# Side-chain swaps in a minibinder for a DUF6504 protein

The target is a bacterial DUF6504 domain-containing protein.

Target sequence: MITEIDEPIKVGAVFGADCIGGKKIKPVWFAWKGRQYRIKEVTYTWTNKEGRAVIYYFSVTDSQNLYEIAYNTETMVWRLMAVEVEG

Starting minibinder: MSIEDVKRLIREILELMDKPEEITEEEIKRIKKLKDELEIGVRENIPEGSELWDKLMSVAFIKDILYSEGRLAKRMRKQVVIDLKEALEELEQ

Structure prediction before any mutation:
Amino acid sequence: MITEIDEPIKVGAVFGADCIGGKKIKPVWFAWKGRQYRIKEVTYTWTNKEGRAVIYYFSVTDSQNLYEIAYNTETMVWRLMAVEVEG
Amino acid sequence: MSIEDVKRLIREILELMDKPEEITEEEIKRIKKLKDELEIGVRENIPEGSELWDKLMSVAFIKDILYSEGRLAKRMRKQVVIDLKEALEELEQ
């Protein structure tokens, strides 16, 4: 079942020209509630707008769970939007 | 590969993904083949760096999400369908 979270998180990201979907940002880990989660793979990415703010969305996995994280390009804040755990 | 081929590939992927039934193993194999062909068609026909290019390349690089049975994976597949429909609409103008 999906758990909707919508909380700010800390994210380690690589900036470069070779990010999937034309994005120049690739998240590689995030920290939430005192734990660090290593991102094994970005499984999909898309873009949406909220007002004038461009929001990059990433679906990521750590091999156990699927996470949806978002990056607001205006505020430079990352948020953990949702998690789905096995189980 | 032509722009008409790109449109055809999008339609074929949509037929397999835009439905209420679960995607079968055989359908997953076909989607994987179609998205590989889609990448080639996009690189040959769509200007690099355009919004359309970004959208279609994101679709072409979908990983194993099509095997997931969870509700977040299903939500992601719905977003893929939305992206493909928007891309097809733009190409058909």

All structures and changes in binding described here come from computation, not from measurement.

## 1. Ser58→Ala

Ser58→Ala gives a better predicted binder and becomes the reference, the design against which the next swap is made and judged. In the binder's third helix, serine rests against target Tyr44 and hydrogen-bonds to the backbone of target Thr45. Alanine gives up that bond but keeps the ring contact. Its nonpolar surface and preference for helices may outweigh the loss.

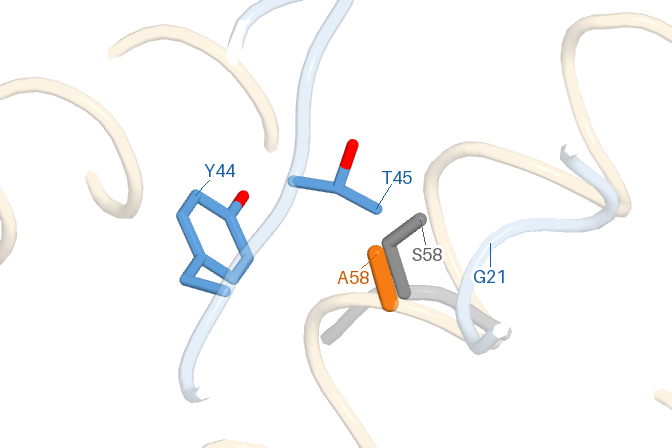
Ser58→Ala, with the old side chain in gray, the new one in orange, and target Gly21, Tyr44 and Thr45 in blue. Here and below, any dashes link polar atoms that lie close in one sampled model; the text goes by what most predictions agree on, which may be fewer bonds.

## 2. Ile62→Met

With Ile62→Met, the mutant is a far better predicted binder, so the reference now carries both swaps. This loop residue lies against target Tyr44 before and after. Methionine is unbranched and flexible, and its sulfur pairs well with aromatic rings, so it may fit the same partner more comfortably.

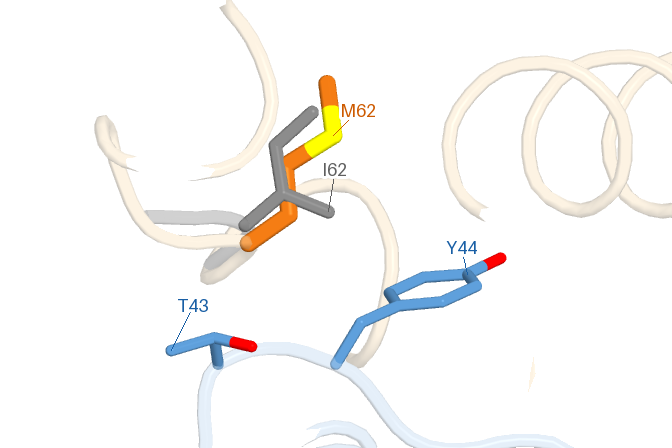
Ile62→Met beside target Thr43 and Tyr44.

## 3. Arg71→Glu

Arg71→Glu makes a poorer predicted binder and is dropped. In the binder's fourth helix, either residue touches target Ile2 and hydrogen-bonds through its backbone to target Glu84. Putting a negative charge near that glutamate could be unfavorable. Elsewhere, binder Leu66 loses contact with target Thr43.

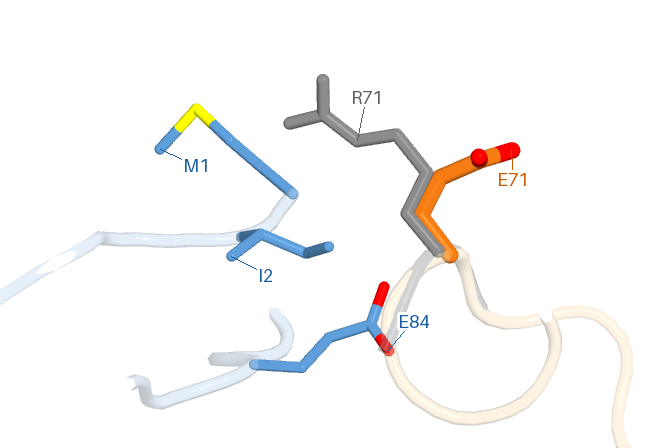
Arg71→Glu with target Met1, Ile2 and Glu84.

## 4. Leu66→Ser

The Leu66→Ser mutant is a poorer predicted binder than the reference. The binder's loop leucine covers target Thr43 and Tyr44, whereas serine only grazes Thr43. Binder Met76 also trades target Trp46 for Tyr44. A small polar side chain probably leaves this patch underfilled.

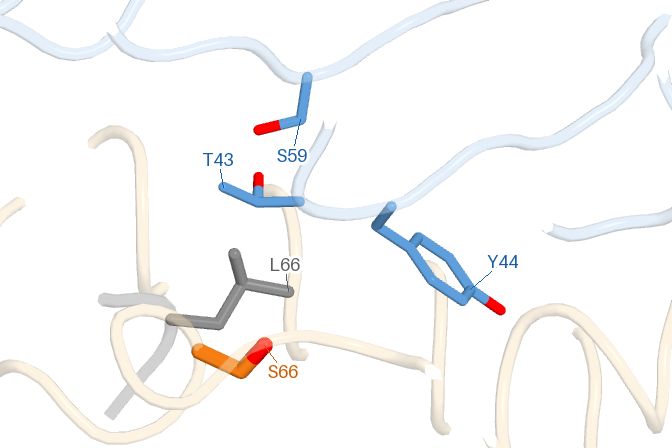
Binder Leu66→Ser near target Thr43, Tyr44 and Ser59.

## 5. Arg71→Lys

Arg71→Lys yields a poorer predicted binder. Lysine preserves the positive charge, the contact with target Ile2 and the backbone bond to target Glu84, yet binder Leu66 again comes away from target Thr43. Charge alone therefore seems insufficient to explain the preference for arginine.

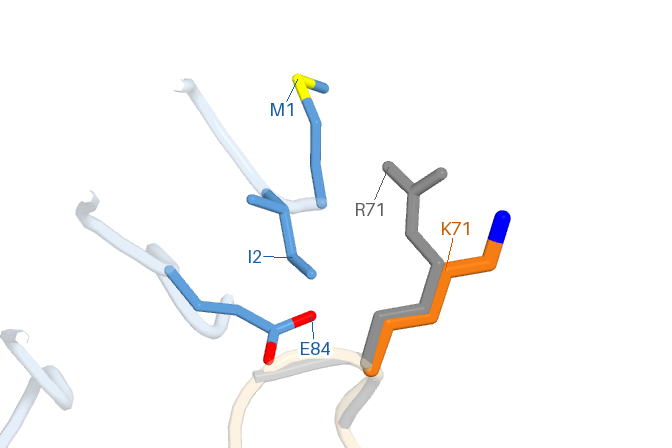
Arg71→Lys alongside target Met1, Ile2 and Glu84.

## 6. Arg75→His

A far poorer predicted binder results from Arg75→His. Reaching from the fourth helix, arginine forms salt bridges with target Glu4 and Glu68. Histidine, shorter and usually neutral, manages only a hydrogen bond to Glu68. Binder Met76 gains a contact with that same glutamate, but this apparently cannot replace the charge pairing.

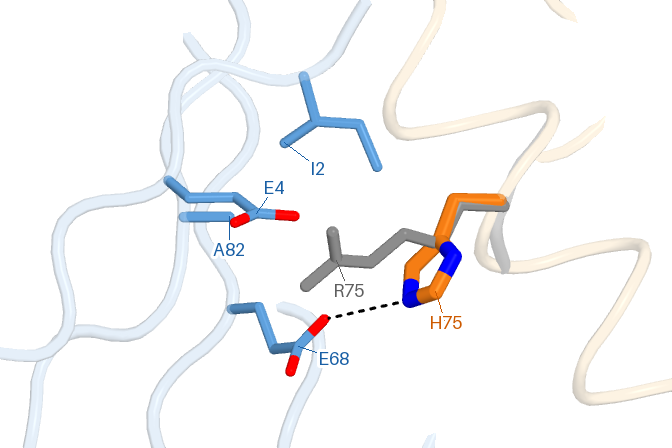
Arg75→His among target Ile2, Glu4, Glu68 and Ala82.

## 7. Arg75→Tyr

Arg75→Tyr is a poorer predicted binder, and arginine stays. Tyrosine lies against target Ile2, Glu68 and Ala82, hydrogen-bonds to Glu68, and bonds through its backbone to Glu84. Binder Gln79 also gains a hydrogen bond to target Trp46.

However, the salt bridges disappear, binder Arg71 and Leu72 leave target Ile2, and Arg71 loses its bond to target Glu84. Both replacements at position 75 suggest that this acidic patch favors a long, positive side chain.

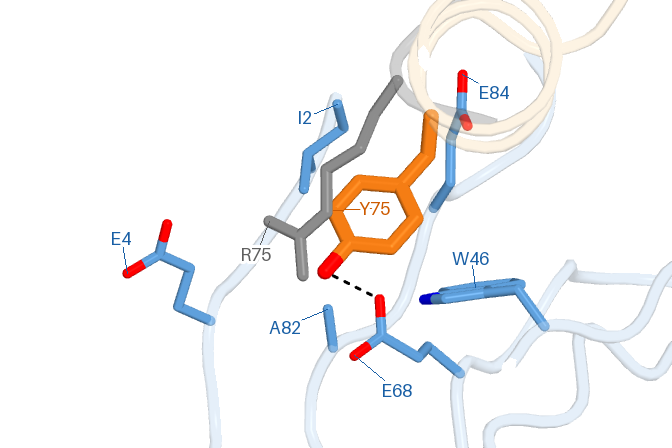
Arg75→Tyr with target Ile2, Glu4, Trp46, Glu68, Ala82 and Glu84.

## 8. Lys63→Ile

Lys63→Ile leaves the design a far poorer predicted binder. In the reference, this loop lysine sits against target Glu41 and Thr43, and its backbone hydrogen-bonds to that of Thr43. The mutant cannot be placed reliably on the target, so its contacts are unknown. Isoleucine branches close to the backbone and might disturb that pairing, and losing a positive charge near Glu41 might also matter.

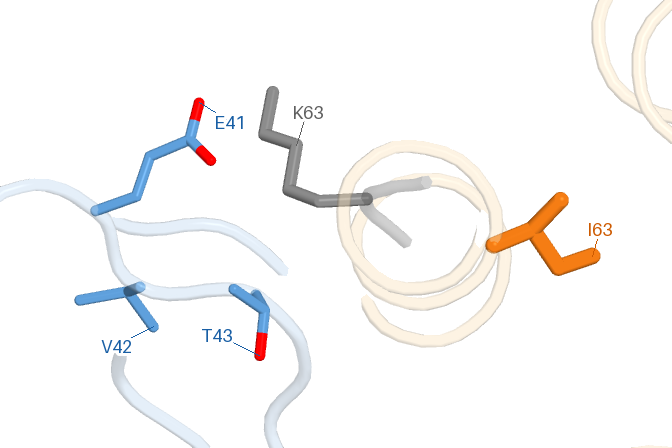
Lys63→Ile laid onto the reference's pose, beside target Glu41, Val42 and Thr43.

## 9. Arg71→Gln

The Arg71→Gln swap produces a poorer predicted binder. Glutamine keeps the contact with target Ile2 and the backbone bond to Glu84, but the binder's loop contacts change. Its Lys63 gains a salt bridge to target Glu41, while its Asp64 brings a like charge close to that glutamate. Binder Ile65 exchanges target Thr43 and Leu66 for Tyr44.

Binder Leu66 also loses target Thr43, as it does with glutamate or lysine at position 71. The cost may therefore be indirect, arising in the loop.

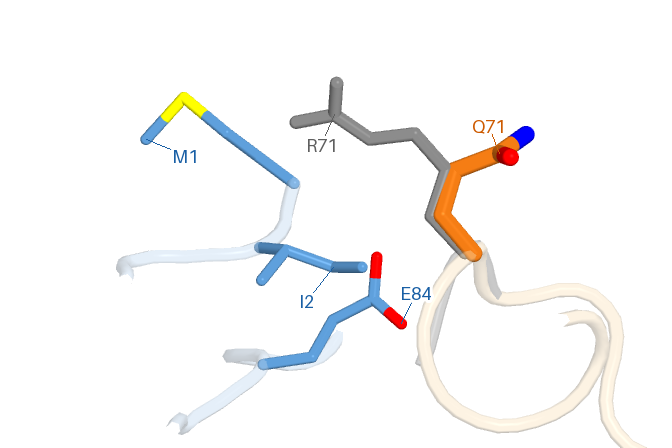
Arg71→Gln near target Met1, Ile2 and Glu84.

## 10. Ile65→Phe

As a predicted binder, Ile65→Phe is about level with the reference, which stays unchanged. The loop isoleucine touches target Thr43 and Leu66. Phenylalanine keeps target Leu66 and exchanges Thr43 for Thr61, Ser63 and Asn65. The ring's new neighbors are polar and may offer it little net benefit.

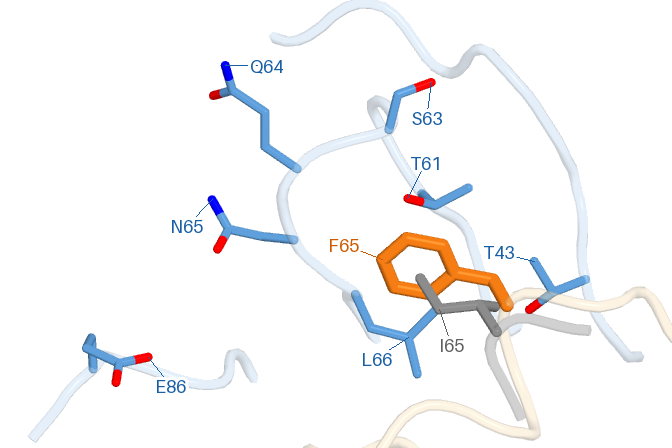
Ile65→Phe with target residues including Thr43, Thr61, Ser63, Asn65 and Leu66.

## 11. Val80→Trp

Val80→Trp comes out as a poorer predicted binder. Both side chains reach target Tyr44 from the fourth helix, but with tryptophan present, binder Ala58 and Gln79 lose that ring. Binder Leu66 also replaces Ile65 against the target's Leu66. The bulky indole plausibly crowds the residues gathered around Tyr44.

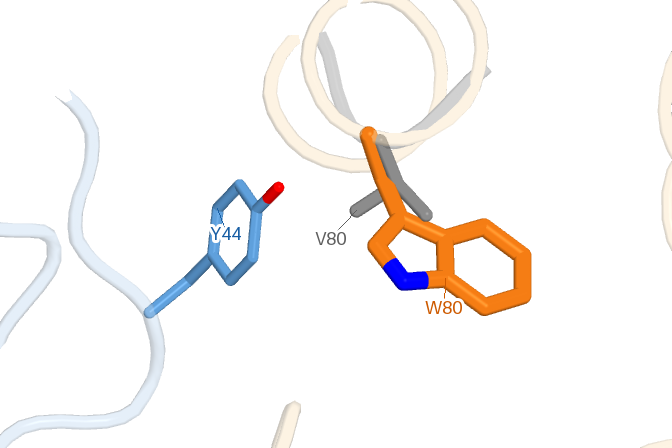
Val80→Trp next to target Tyr44.

## 12. Leu66→Phe

With Leu66→Phe, the design is a far poorer predicted binder. The binder's leucine nestles against target Thr43 and Tyr44, while phenylalanine finds no consistent contact with the target. Together with the serine mutant, this suggests that size and shape matter here as well as hydrophobicity.

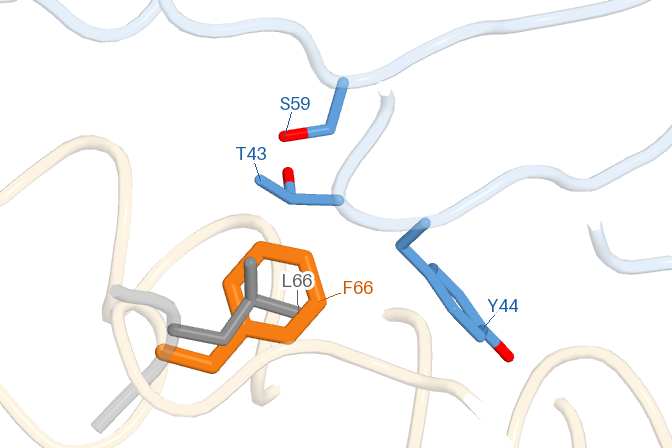
Binder Leu66→Phe beside target Thr43, Tyr44 and Ser59.

## 13. Met62→Leu

Met62→Leu gives a far poorer predicted binder. Leucine still meets target Tyr44, but binder Leu72 loses target Ala82 and Val83. Isoleucine and leucine both trail methionine by a wide margin, so an unbranched chain may help the wider interface settle. The local contact alone does not explain the gap.

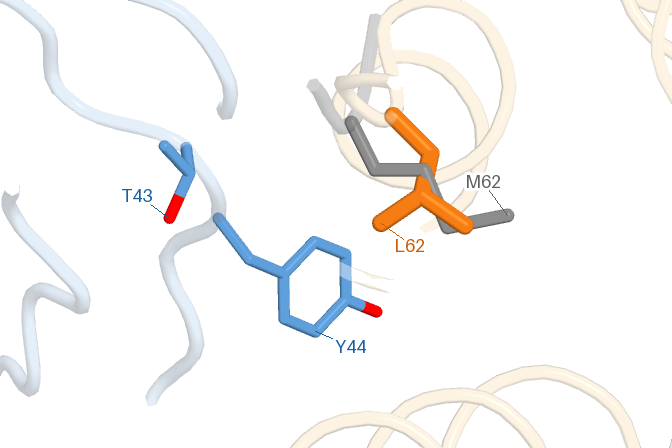
Met62→Leu with target Thr43 and Tyr44.

## 14. Met76→Val

The Met76→Val mutant is a better predicted binder and becomes the reference. From the fourth helix, methionine contacts target Trp46 and Ser59, and valine keeps both while adding Tyr44. Binder Gln79 gives up that tyrosine, and binder Leu66 gains the target's Leu66. A compact side chain may let the helix sit more snugly on the target's strands.

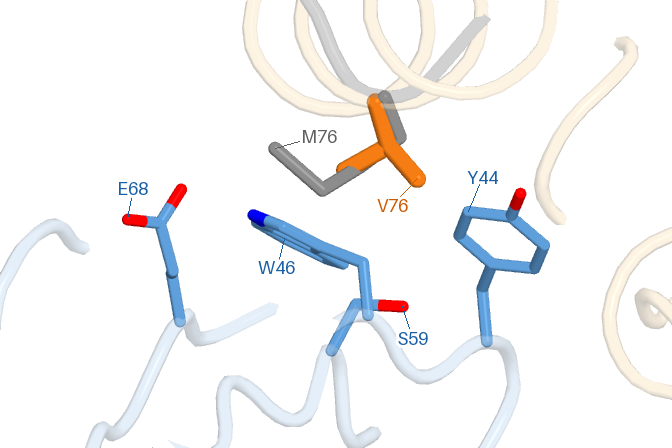
Met76→Val among target Tyr44, Trp46, Ser59 and Glu68.

## 15. Leu72→Ile

Against the updated reference, Leu72→Ile is a poorer predicted binder. This fourth-helix leucine fits among target Ile2, Leu66, Tyr67, Ala82, Val83 and Glu84, with a backbone hydrogen bond to Glu84. Isoleucine makes no lasting target contact, perhaps because its branch lies too near the backbone to fit.

Binder Lys74 takes over Arg71's backbone bond to target Glu84, and binder Val76 loses target Ser59. New contacts from binder Arg75 to target Ala82 and binder Gln79 to target Tyr44 do not appear to compensate.

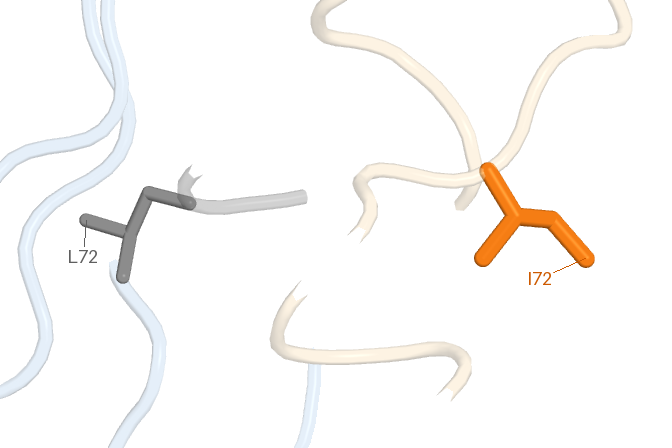
Leu72→Ile, with the reference laid onto the mutant's pose and no target residue near enough to draw.

## 16. Leu66→Arg

Leu66→Arg makes a far poorer predicted binder and is not kept. The binder's leucine touches target Thr43 and Leu66, whereas arginine forms a salt bridge with target Glu84 and lies against Glu86 in a shifted pose.

Binder Arg75 gains target Ala82 and binder Gln79 gains target Tyr44. However, binder Arg71 loses its bond to target Glu84, and binder Leu72 leaves target Leu66 and Tyr67. The new charge pair seems a poor exchange for the original packing.

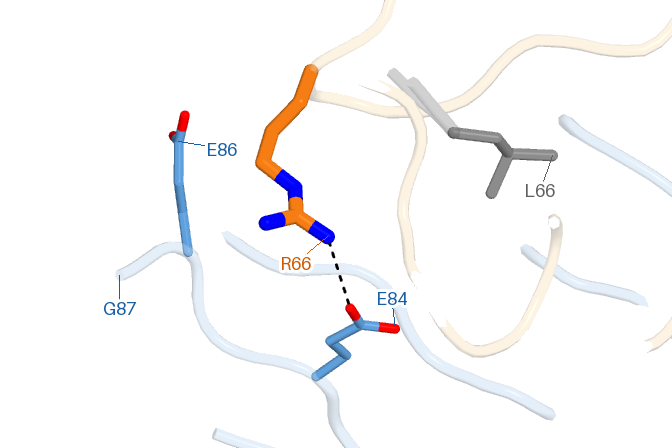
Binder Leu66→Arg near target Glu84, Glu86 and Gly87, with the reference laid onto the mutant's pose.

## The resulting design

The best design in the series combines Ser58→Ala, Ile62→Met and Met76→Val. It is a far better predicted binder than the start, with a confidently modelled interface.

Final sequence: MSIEDVKRLIREILELMDKPEEITEEEIKRIKKLKDELEIGVRENIPEGSELWDKLMAVAFMKDILYSEGRLAKRVRKQVVIDLKEALEELEQ

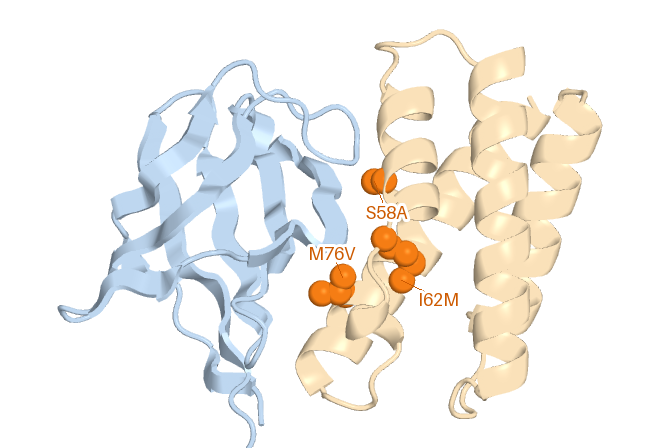
The whole final complex, with the target in pale blue, the binder in pale orange and the side chains that differ from the start as orange spheres.

## What this target wants from a binder

Around target Tyr44, the predictions favor compact nonpolar side chains. Binder Ala58, Val59, Val76 and Val80 surround the ring, and Asp83 hydrogen-bonds to it. Methionine is strongly preferred to isoleucine or leucine at binder position 62, although it is not among the final model's direct contacts.

Along target Thr43, the models favor a binder loop with Lys63 pairing backbones and leucine at position 66, while position 65 accepts isoleucine or phenylalanine. In the fourth helix, they favor Leu72 for broad packing, Arg75 for salt bridges to target Glu4 and Glu68, and Arg71 beside target Ile2.

The predictions argue against tryptophan at binder position 80, isoleucine at 63, polar or aromatic replacements at 66, and removing the charge at 75. Even conservative swaps such as Arg71→Lys and Leu72→Ile give poorer predicted binders, so each swap is best judged by its effect across the whole interface.